# A helical minibinder against a Pseudoalteromonas peroxiredoxin

The target is a peroxiredoxin family protein from an unclassified Pseudoalteromonas, possibly one domain of the full protein. Its site combines hydrophobic strands with neighboring loops and helices, and the binder is a 64-residue, three-helix miniprotein. All structures and binding outcomes here are computed, not measured.

Target sequence: MFTFFLATAETPIGGIKIAVGDDLLTFKTENFDSSSLAGKRTLLKFYRGSWCPYCSAELVMFETLKPKLDEYNIQIVGISNDTIAQQKEHKIRDNISHTLVADPELNIIRQYGVEHHKALGATSENLISMFGISMPLPWKMKYKPMSIPTSILIDENGKILWIDQSKDYRLRASEDAVMGAVTANFTKD

Starting binder: MSDEEAGLRTNREFLEVAARADQMTIDEAERLHREILARYAPYLEEDIRQDYEAFIQEFFRRAR

The predicted pose of the binder on its target:
């Protein structure tokens, strides 16, 4: 039996390839080398893209958490299938200060096993702004493979301590859930 | 009306409402955006229509 209308939840291709207790999978792109994570704690975030309103809201929430994360010497690194140019525009639009890593060929996303083929995927060059909010409008339907939203907490030795992933792309770990994982696994520096 | 034309018109009308948003409440702006989507929804592919619904929901959640 096939369930194509009932299988709207995000399902990773090939399944997730990391677990708590594993070492991070190393990667290098045009603009980032994972060797730079050594000696630092990292909140690694796979997100759908700059066009995704839920992802944009979460990255803004991470900016508000940044002072608390800094007390634990935790850097924030986001990864998506956006191009470098798209991520630069996203950082300006939402005033994002943390690192964004472009993975337009899906090399890192596939390596970690967090890829989702999605029939939904709209890209728009047009932003809409009102009431102090700015978000990209849907424009044309495009089939665009992307990441399933996944948050990963990694220690200074590259060990994965916590993974949060939801099959519904609209669900995110709360501020309290993120800080709960941080305080459970780390002490302040 | 083609799906492409419907998307173009939806975005144009969304931007027209946003251009005068300082003259309305958040609730009124949301209502107008939903009316625009309802007008063009019959011509939009289901995936695009769902993206517009998600956009309206999240935008106005953040605005409040």
């Amino acid at each position: 039996m096939f369930t194509f209308f009932l299988a709207t939840a995000e399902t990773p291709i090939g399944g997730i390839k990391i677990a708590v207790g594993d070492d991070l999978l190393t990667f290098k792109t045009e603009n980032f080398d994972s060797s730079s994570l050594a000696g630092k704690r990292t909140l690694l975030k796979f997100y759908r893209g700059s066009w995704c309103p839920y992802c944009s809201a979460e990255l803004v929430m991470f900016e508000t958490l940044k002072p608390k994360l800094d007390e634990y010497n935790i850097q924030i690194v986001g990864i998506s299938n956006d191009t470098i140019a798209q991520q630069k525009e996203h950082k300006i639009r939402d005033n994002i200060s943390h690192t964004l890593v472009a993975d337009p060929e899906l090399n890192i996303i596939r390596q970690y096993g967090v890829e989702h083929h999605k029939a939904l995927g709209a890209t728009s060059e047009n932003l809409i702004s009102m009431f102090g909010i700015s978000m990209p409008l849907p424009w044309k339907m495009k089939y665009k493979p992307m990441s399933i939203p996944t948050s990963i907490l990694i220690d200074e030795n590259g060990k994965i301590l916590w993974i949060d992933q939801s099959k519904d792309y609209r669900l995110r770990a709360s501020e309290d859930a993120v800080m709960g994982a941080v305080t459970a696994n780390f002490t302040k520096d | 009306m083609s799906d492409e034309e419907a998307g173009l018109r939806t975005n144009r009308e969304f931007l027209e409402v946003a251009a005068r948003a300082d003259q309305m409440t958040i609730d009124e702006a949301e209502r107008l955006h939903r009316e625009i989507l309802a007008r063009y929804a019959p011509y939009l592919e289901e995936d695009i229509r769902q993206d517009y619904e998600a956009f309206i929901q999240e935008f106005f959640r953040r605005a409040r």

Binder helices 1 and 3 lie against the target's stretch from Ile128 to Met141, while helix 2 meets target Met130 and Phe131. Mutations are always in the binder, and the residues they touch are the target's. Each mutant is made from the current lead, initially the starting binder, and compared with it.

## The hydrophobic strands and helix 1

A54G+F59M changes helix 3, where Ala54 rests on target Tyr54 and Phe59 on Ile128, Met130, Ile133 and Met135. Predicted binding moves upward, and this mutant becomes the current lead. Met59 keeps those partners except Ile128. The backbones of binder Gly54 and Gln50 hydrogen-bond to target Tyr54, and binder Phe55 gains Pro53. Removing a methyl and substituting a flexible side chain may let the helix settle closer, though neither mutation is tested alone.

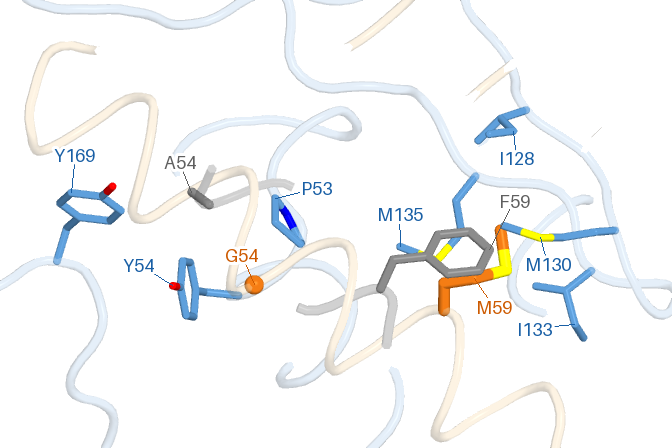
A54G+F59M near target Tyr54, Met130, Ile133 and Met135, with old side chains gray, new ones orange and target residues blue. In every panel, a dashed line is a polar contact in that particular model; the text follows the consensus of the predictions, so the two can differ.

L15A shortens a helix 1 leucine that packs against target Ile128 and Leu137. The model rates it unfavorable. Alanine only grazes Ile128 and no longer reaches Leu137, so the cost is probably lost hydrophobic burial.

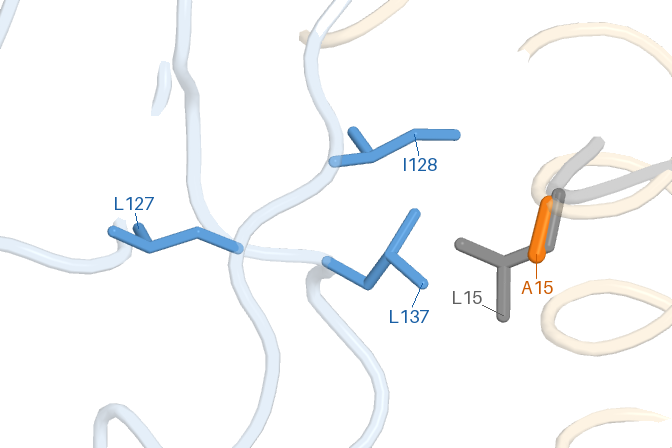
L15A beside target Leu127, Ile128 and Leu137.

A18L+A21W enlarges Ala18, which touches target Ile128 and Met130, and Ala21, which touches Met130 and Phe131. The mutant is predicted to engage the target far less strongly than the current lead. No reliable binding pose emerges. The alanines already reach the target, so one or both replacements may simply lack room.

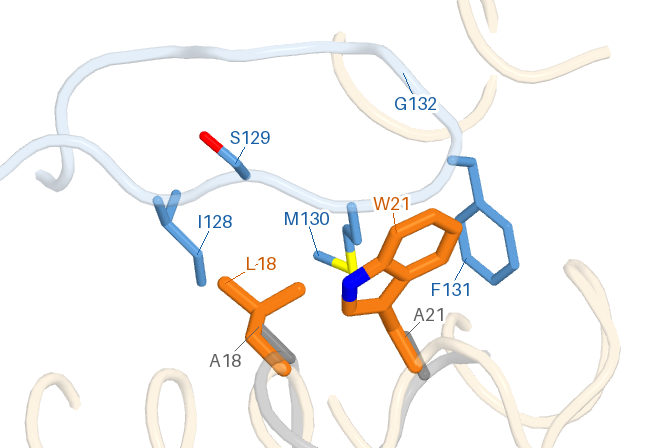
A18L+A21W laid onto the earlier design's pose, beside target Ile128 through Gly132.

D3Q removes the charge from Asp3, which forms a salt bridge with target Lys140. Modeled binding appears essentially unaffected, and the lead keeps Asp3. Gln3 lies on Trp139 instead, nearby contacts reshuffle, and binder Asn11 and Tyr52 lose their hydrogen bonds to the Pro138 backbone. These polar contacts seem either minor or readily offset by new packing.

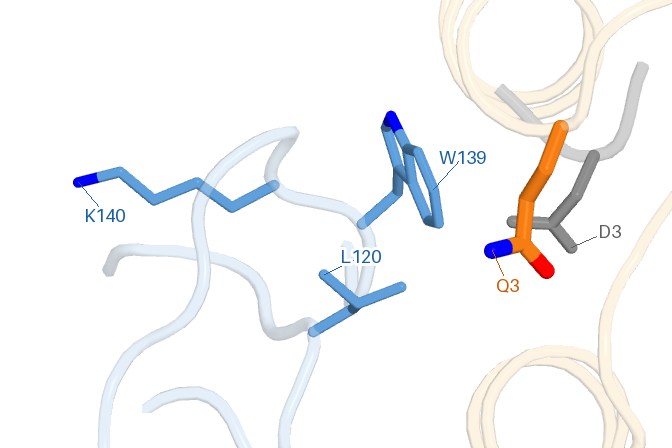
D3Q near target Leu120, Trp139 and Lys140.

## The edges of the hydrophobic patch

E58Q replaces a helix 3 glutamate lying against target Ala57 and Met135 with its amide. Computed binding falls sharply. Glutamine touches the same residues, so the contacts do not explain the drop. A longer-range role for the negative charge is only a possibility.

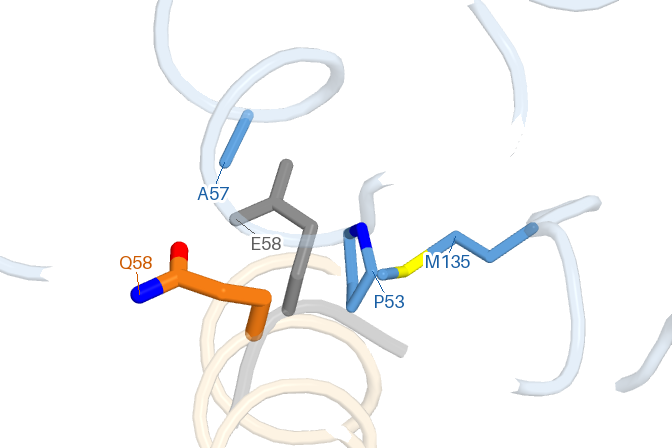
E58Q beside target Pro53, Ala57 and Met135.

E4W+L8V alters Glu4, which brushes target Lys140, and Leu8, which packs on Trp139. The predicted effect is strongly unfavorable. Trp4 only skims Met141, and Val8 hardly reaches Trp139. Farther away, binder Asp47 and Asp51 lose hydrogen bonds to Tyr169, and Gln50 leaves Arg170, suggesting that the helix 1 changes shift the whole binder.

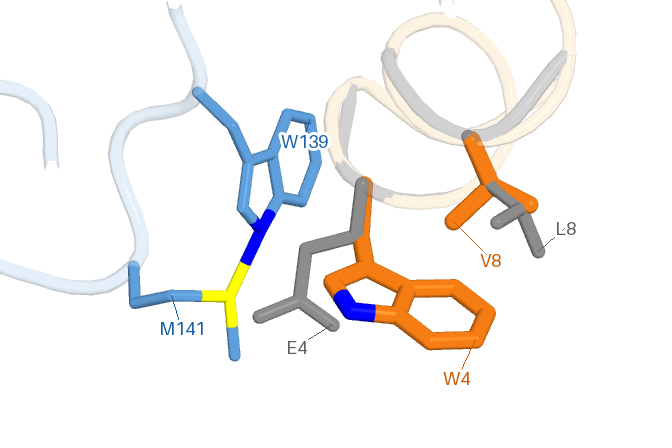
E4W+L8V near target Trp139 and Met141, with the old binder laid onto the new pose.

E58Y+R61A changes Glu58, on target Ala57 and Met135, together with Arg61, which grazes Val60. This mutant is expected to bind less strongly than the current lead. Yet Tyr58 adds packing on Pro53 and Ser56 and a hydrogen bond to Asp94, and binder Gln50 and Arg62 gain hydrogen bonds too. Ala61 makes no lasting contact, and binder Phe55 loses Pro53, perhaps displaced by the tyrosine. Extra contacts do not guarantee a better prediction.

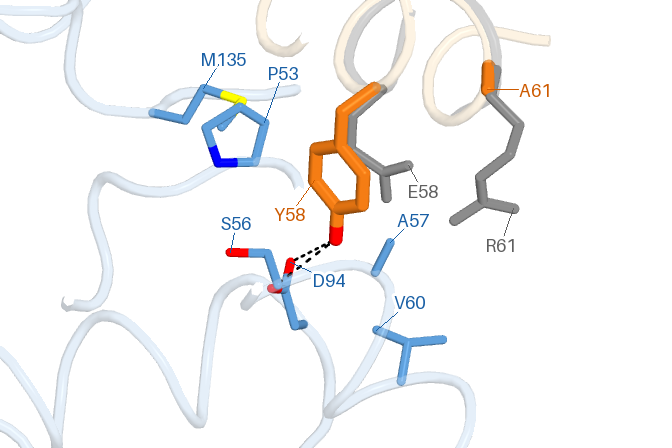
E58Y+R61A among target Pro53, Ser56, Ala57, Val60, Asp94 and Met135.

H33Q+D51S replaces His33, which rests on target Met130, and Asp51, which forms a salt bridge with Arg48, hydrogen-bonds to Tyr169 and packs on Tyr169 and Pro138. Modeled binding appears greatly diminished. Gln33 only brushes Ile128 and Met130, while Ser51 retains just Pro138. Binder Gln50 also loses its bond to target Tyr54, and Arg62 its salt bridge with Asp94. Serine is too short and uncharged to stand in for the carboxylate, a plausible cause, although H33Q may contribute.

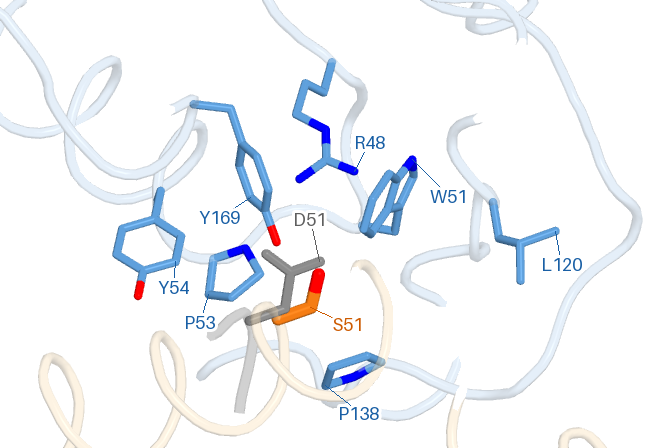
D51S near target Arg48, Trp51, Pro138 and Tyr169.

Y52L+R62K changes Tyr52, which packs on target Pro138 and hydrogen-bonds to its backbone, and Arg62, which pairs with Asp94, hydrogen-bonds to Ser56 and lies on Ile133 and Met135, close to the like-charged Arg93. Predicted binding barely moves either way, so the lead stands. Leu52 still packs on Pro138, and Lys62 keeps the salt bridge and Ile133. Those retained features may matter more than the lost hydrogen bonds, unless opposing effects cancel.

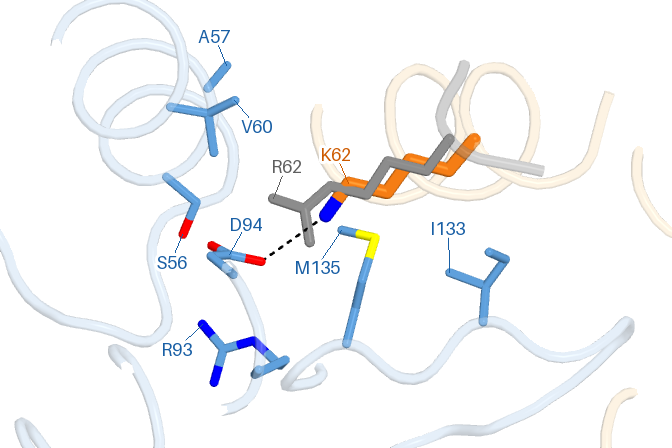
R62K near target Ser56, Arg93, Asp94, Ile133 and Met135.

M59L swaps the methionine lying among target Met130, Ile133 and Met135 for leucine. The model finds this highly unfavorable and cannot place the binder with confidence. Both methionine and the original phenylalanine give a defined interface, so hydrophobicity alone seems insufficient. Leucine's shorter, forked shape may fit poorly.

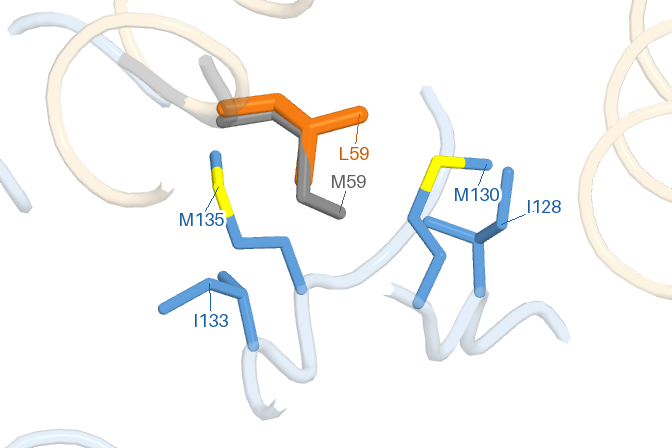
M59L among target Ile128, Met130, Ile133 and Met135.

L8M+E58L changes Leu8, on target Trp139, and Glu58, on Ala57 and Met135. The mutant is predicted to engage the target much more weakly than the current lead. Met8 has no consistent contact, whereas Leu58 adds Pro53 and Tyr54 to its partners. Lost Trp139 packing or the missing glutamate could be responsible, and the added hydrophobic contact does not compensate.

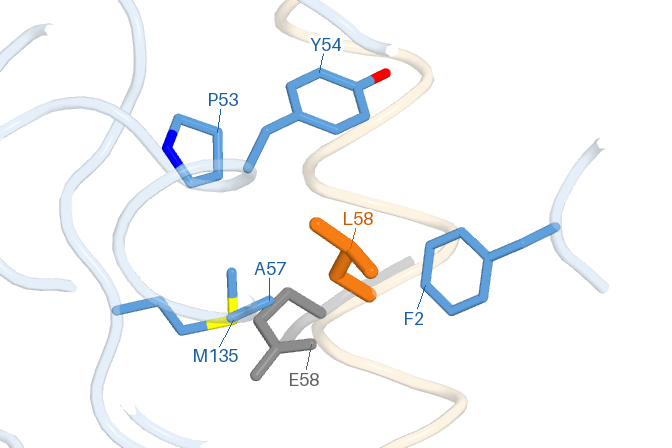
E58L near target Pro53, Tyr54, Ala57 and Met135.

## Helix 3 and the target's loops

Q50Y+A63I alters Gln50, which packs on target Arg170 and bonds through its backbone to Tyr54, and Ala63, which touches Phe131. Modeled binding appears enhanced, and both mutations enter the current lead. Tyr50 keeps the glutamine's contacts, while Ile63 reaches Ile133 as well as Phe131. Binder Ile48 takes over from Leu8 on Trp139, and Phe60 leaves Phe131. A ring against the arginine and fuller coverage of the hydrophobic strand are both plausible benefits, but their shares are unknown.

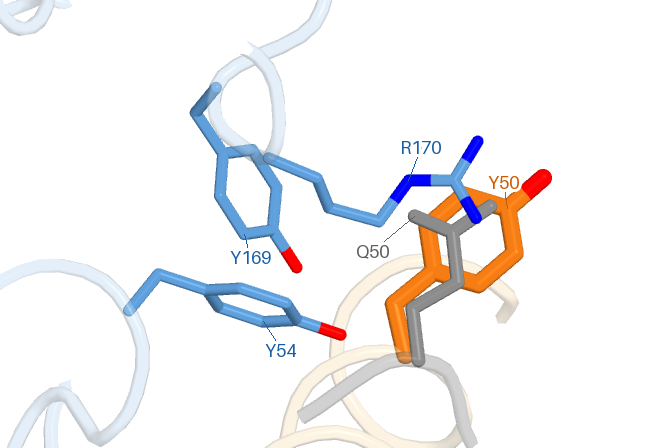
Q50Y beside target Tyr54, Tyr169 and Arg170.

I48V+G54A trims Ile48, which touches target Leu120 and Trp139, and restores a methyl at Gly54, whose backbone bonds to target Tyr54. Computed binding drops steeply. Val48 loses Leu120, and Ala54 packs on the tyrosine without the hydrogen bond. Binder Tyr50 loses its bond to that tyrosine too, and Asp47 and Asp51 lose theirs to Tyr169. As in the starting binder, alanine may hold the helix away, although I48V could share the cost.

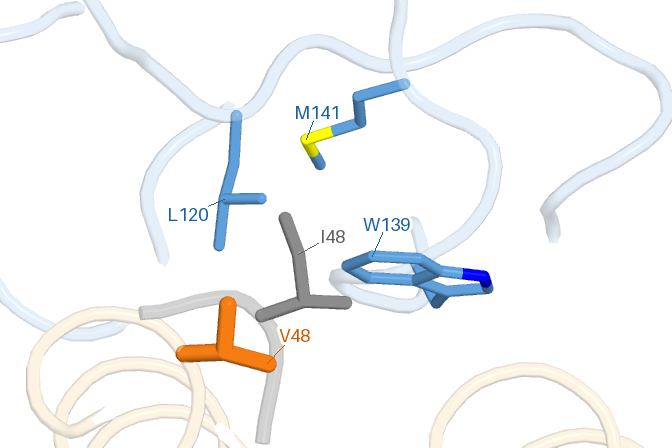
I48V near target Leu120, Trp139 and Met141.

Y52M replaces the tyrosine that packs on target Pro138. The predicted effect is unfavorable. Methionine scarcely touches the proline, though binder Leu8 regains Trp139. Leucine preserved the Pro138 packing in an earlier, roughly neutral mutant, so steady contact probably matters more here than an aromatic ring.

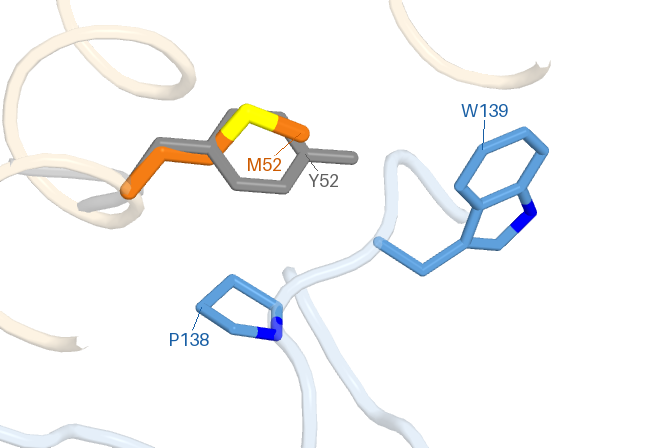
Y52M beside target Pro138 and Trp139.

F55Y+R62F changes Phe55, surrounded by target Pro53, Ile128 and Met135 through Pro138, and Arg62, which pairs with Asp94 and lies on Ile133 and Met135. The mutant is expected to bind far less strongly than the current lead, and no dependable pose is found. Tyrosine would push a hydroxyl into nonpolar surroundings, and phenylalanine cannot form the salt bridge. Either could explain the result.

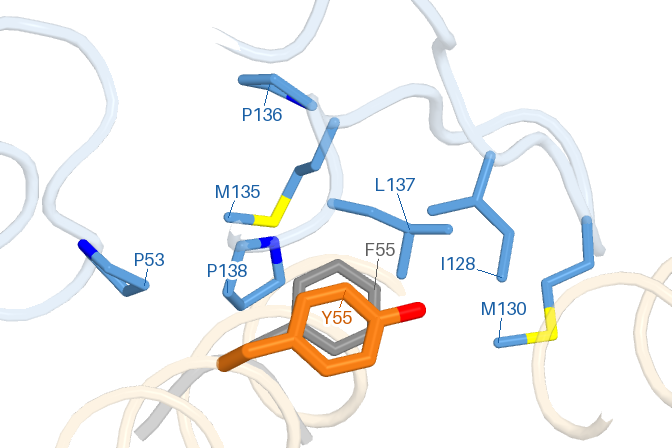
F55Y among target Pro53, Ile128, Met135, Leu137 and Pro138.

N11A shortens a helix 1 asparagine that, in the current lead, packs on target Leu137 without a hydrogen bond to the target. Predicted binding appears enhanced, and the mutation is carried forward. Ala11 touches Leu137 and Trp139, and binder Leu8 returns to Trp139 as Ile48 leaves it. A small, helix-favoring side chain probably suits this nonpolar surface better than an amide with no partner there.

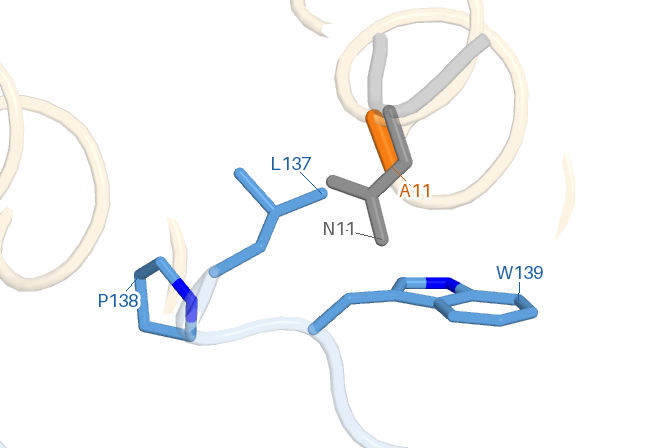
N11A beside target Leu137, Pro138 and Trp139.

D47E+E58D lengthens Asp47, which packs on target Tyr169 and bonds to it through the backbone, and shortens Glu58, on Ala57 and Met135. Modeled binding moves far downward. Glu47 keeps its contacts, while Asp58 trades Ala57 for Pro53. Binder Tyr50 loses Tyr169, Phe55 loses Pro136 and Met59 loses Ser129, hinting at a shifted helix 3. With both charges preserved, side-chain geometry seems to matter at one or both positions.

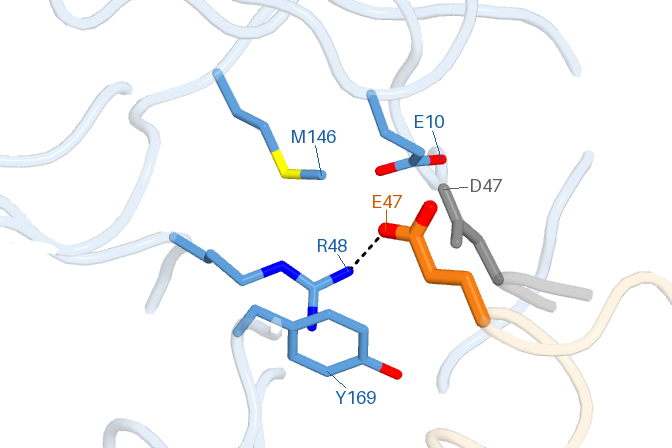
D47E near target Arg48, Met146 and Tyr169.

Y50M+R62Y replaces Tyr50, which lies on target Tyr169 and Arg170 and bonds through its backbone to Tyr54, and Arg62, the partner of Asp94. The prediction is strongly unfavorable, with no trustworthy pose. Both mutants with an aromatic residue at binder position 62 fare this way, whereas lysine is tolerated. That suggests a need for positive charge, though each carries another mutation.

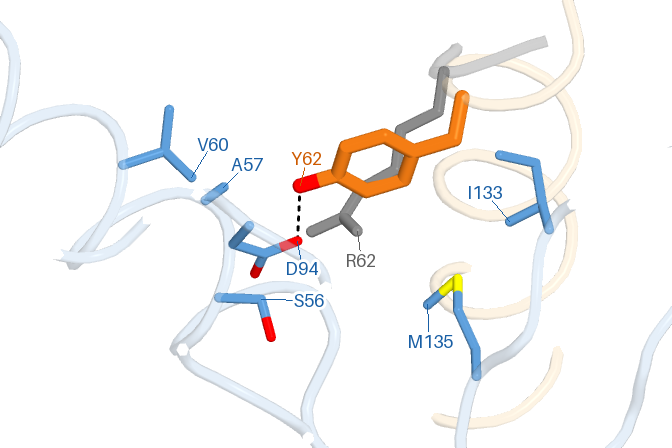
R62Y near target Ser56, Asp94, Ile133 and Met135.

## What the site favors

The best design carries N11A+Q50Y+A54G+F59M+A63I. It is predicted to bind far better than the starting binder, with a confidently modeled interface.

Final binder: MSDEEAGLRTAREFLEVAARADQMTIDEAERLHREILARYAPYLEEDIRYDYEGFIQEMFRRIR

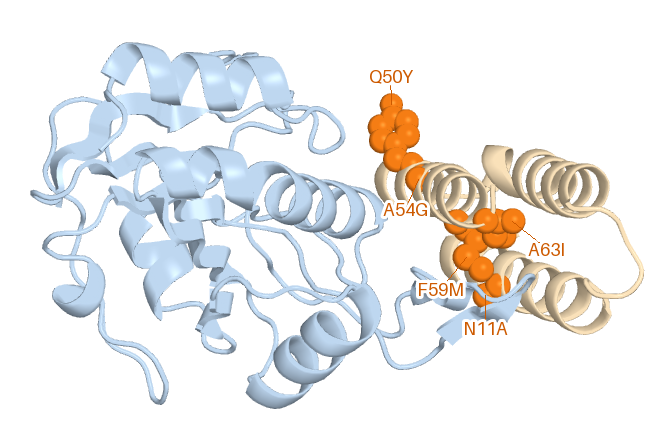
The final complex, with the target pale blue, the binder pale orange and side chains that differ from the start shown as orange spheres.

The predictions favor close-fitting hydrophobic side chains over target Ile128 through Trp139. On the binder, that means Leu15, Phe55 and Met59 at the center, Ala11 and Leu8 toward Trp139, Ile63 on Phe131 and Ile133, and a residue at position 52 that packs steadily on Pro138. Small residues appear to suit positions 18 and 21, and Gly54 with Tyr50 suits the surface around target Tyr54 and Arg170.

At the polar rim, the predictions favor binder Asp51 facing target Arg48 and Tyr169, and arginine or lysine at position 62 facing Asp94. Glu58 is worth keeping, since every mutant that replaces it is predicted to bind worse, for reasons that remain unclear. The binder's Asp3 salt bridge looks dispensable.

The clearest changes to avoid are L15A, Y52M, E58Q and M59L, each unfavorable on its own in the model. Paired mutations also argue, less firmly, against bulk at binder positions 18 and 21, a methyl at 54, a hydroxyl at 55, loss of the carboxylate at 51 and a ring at 62.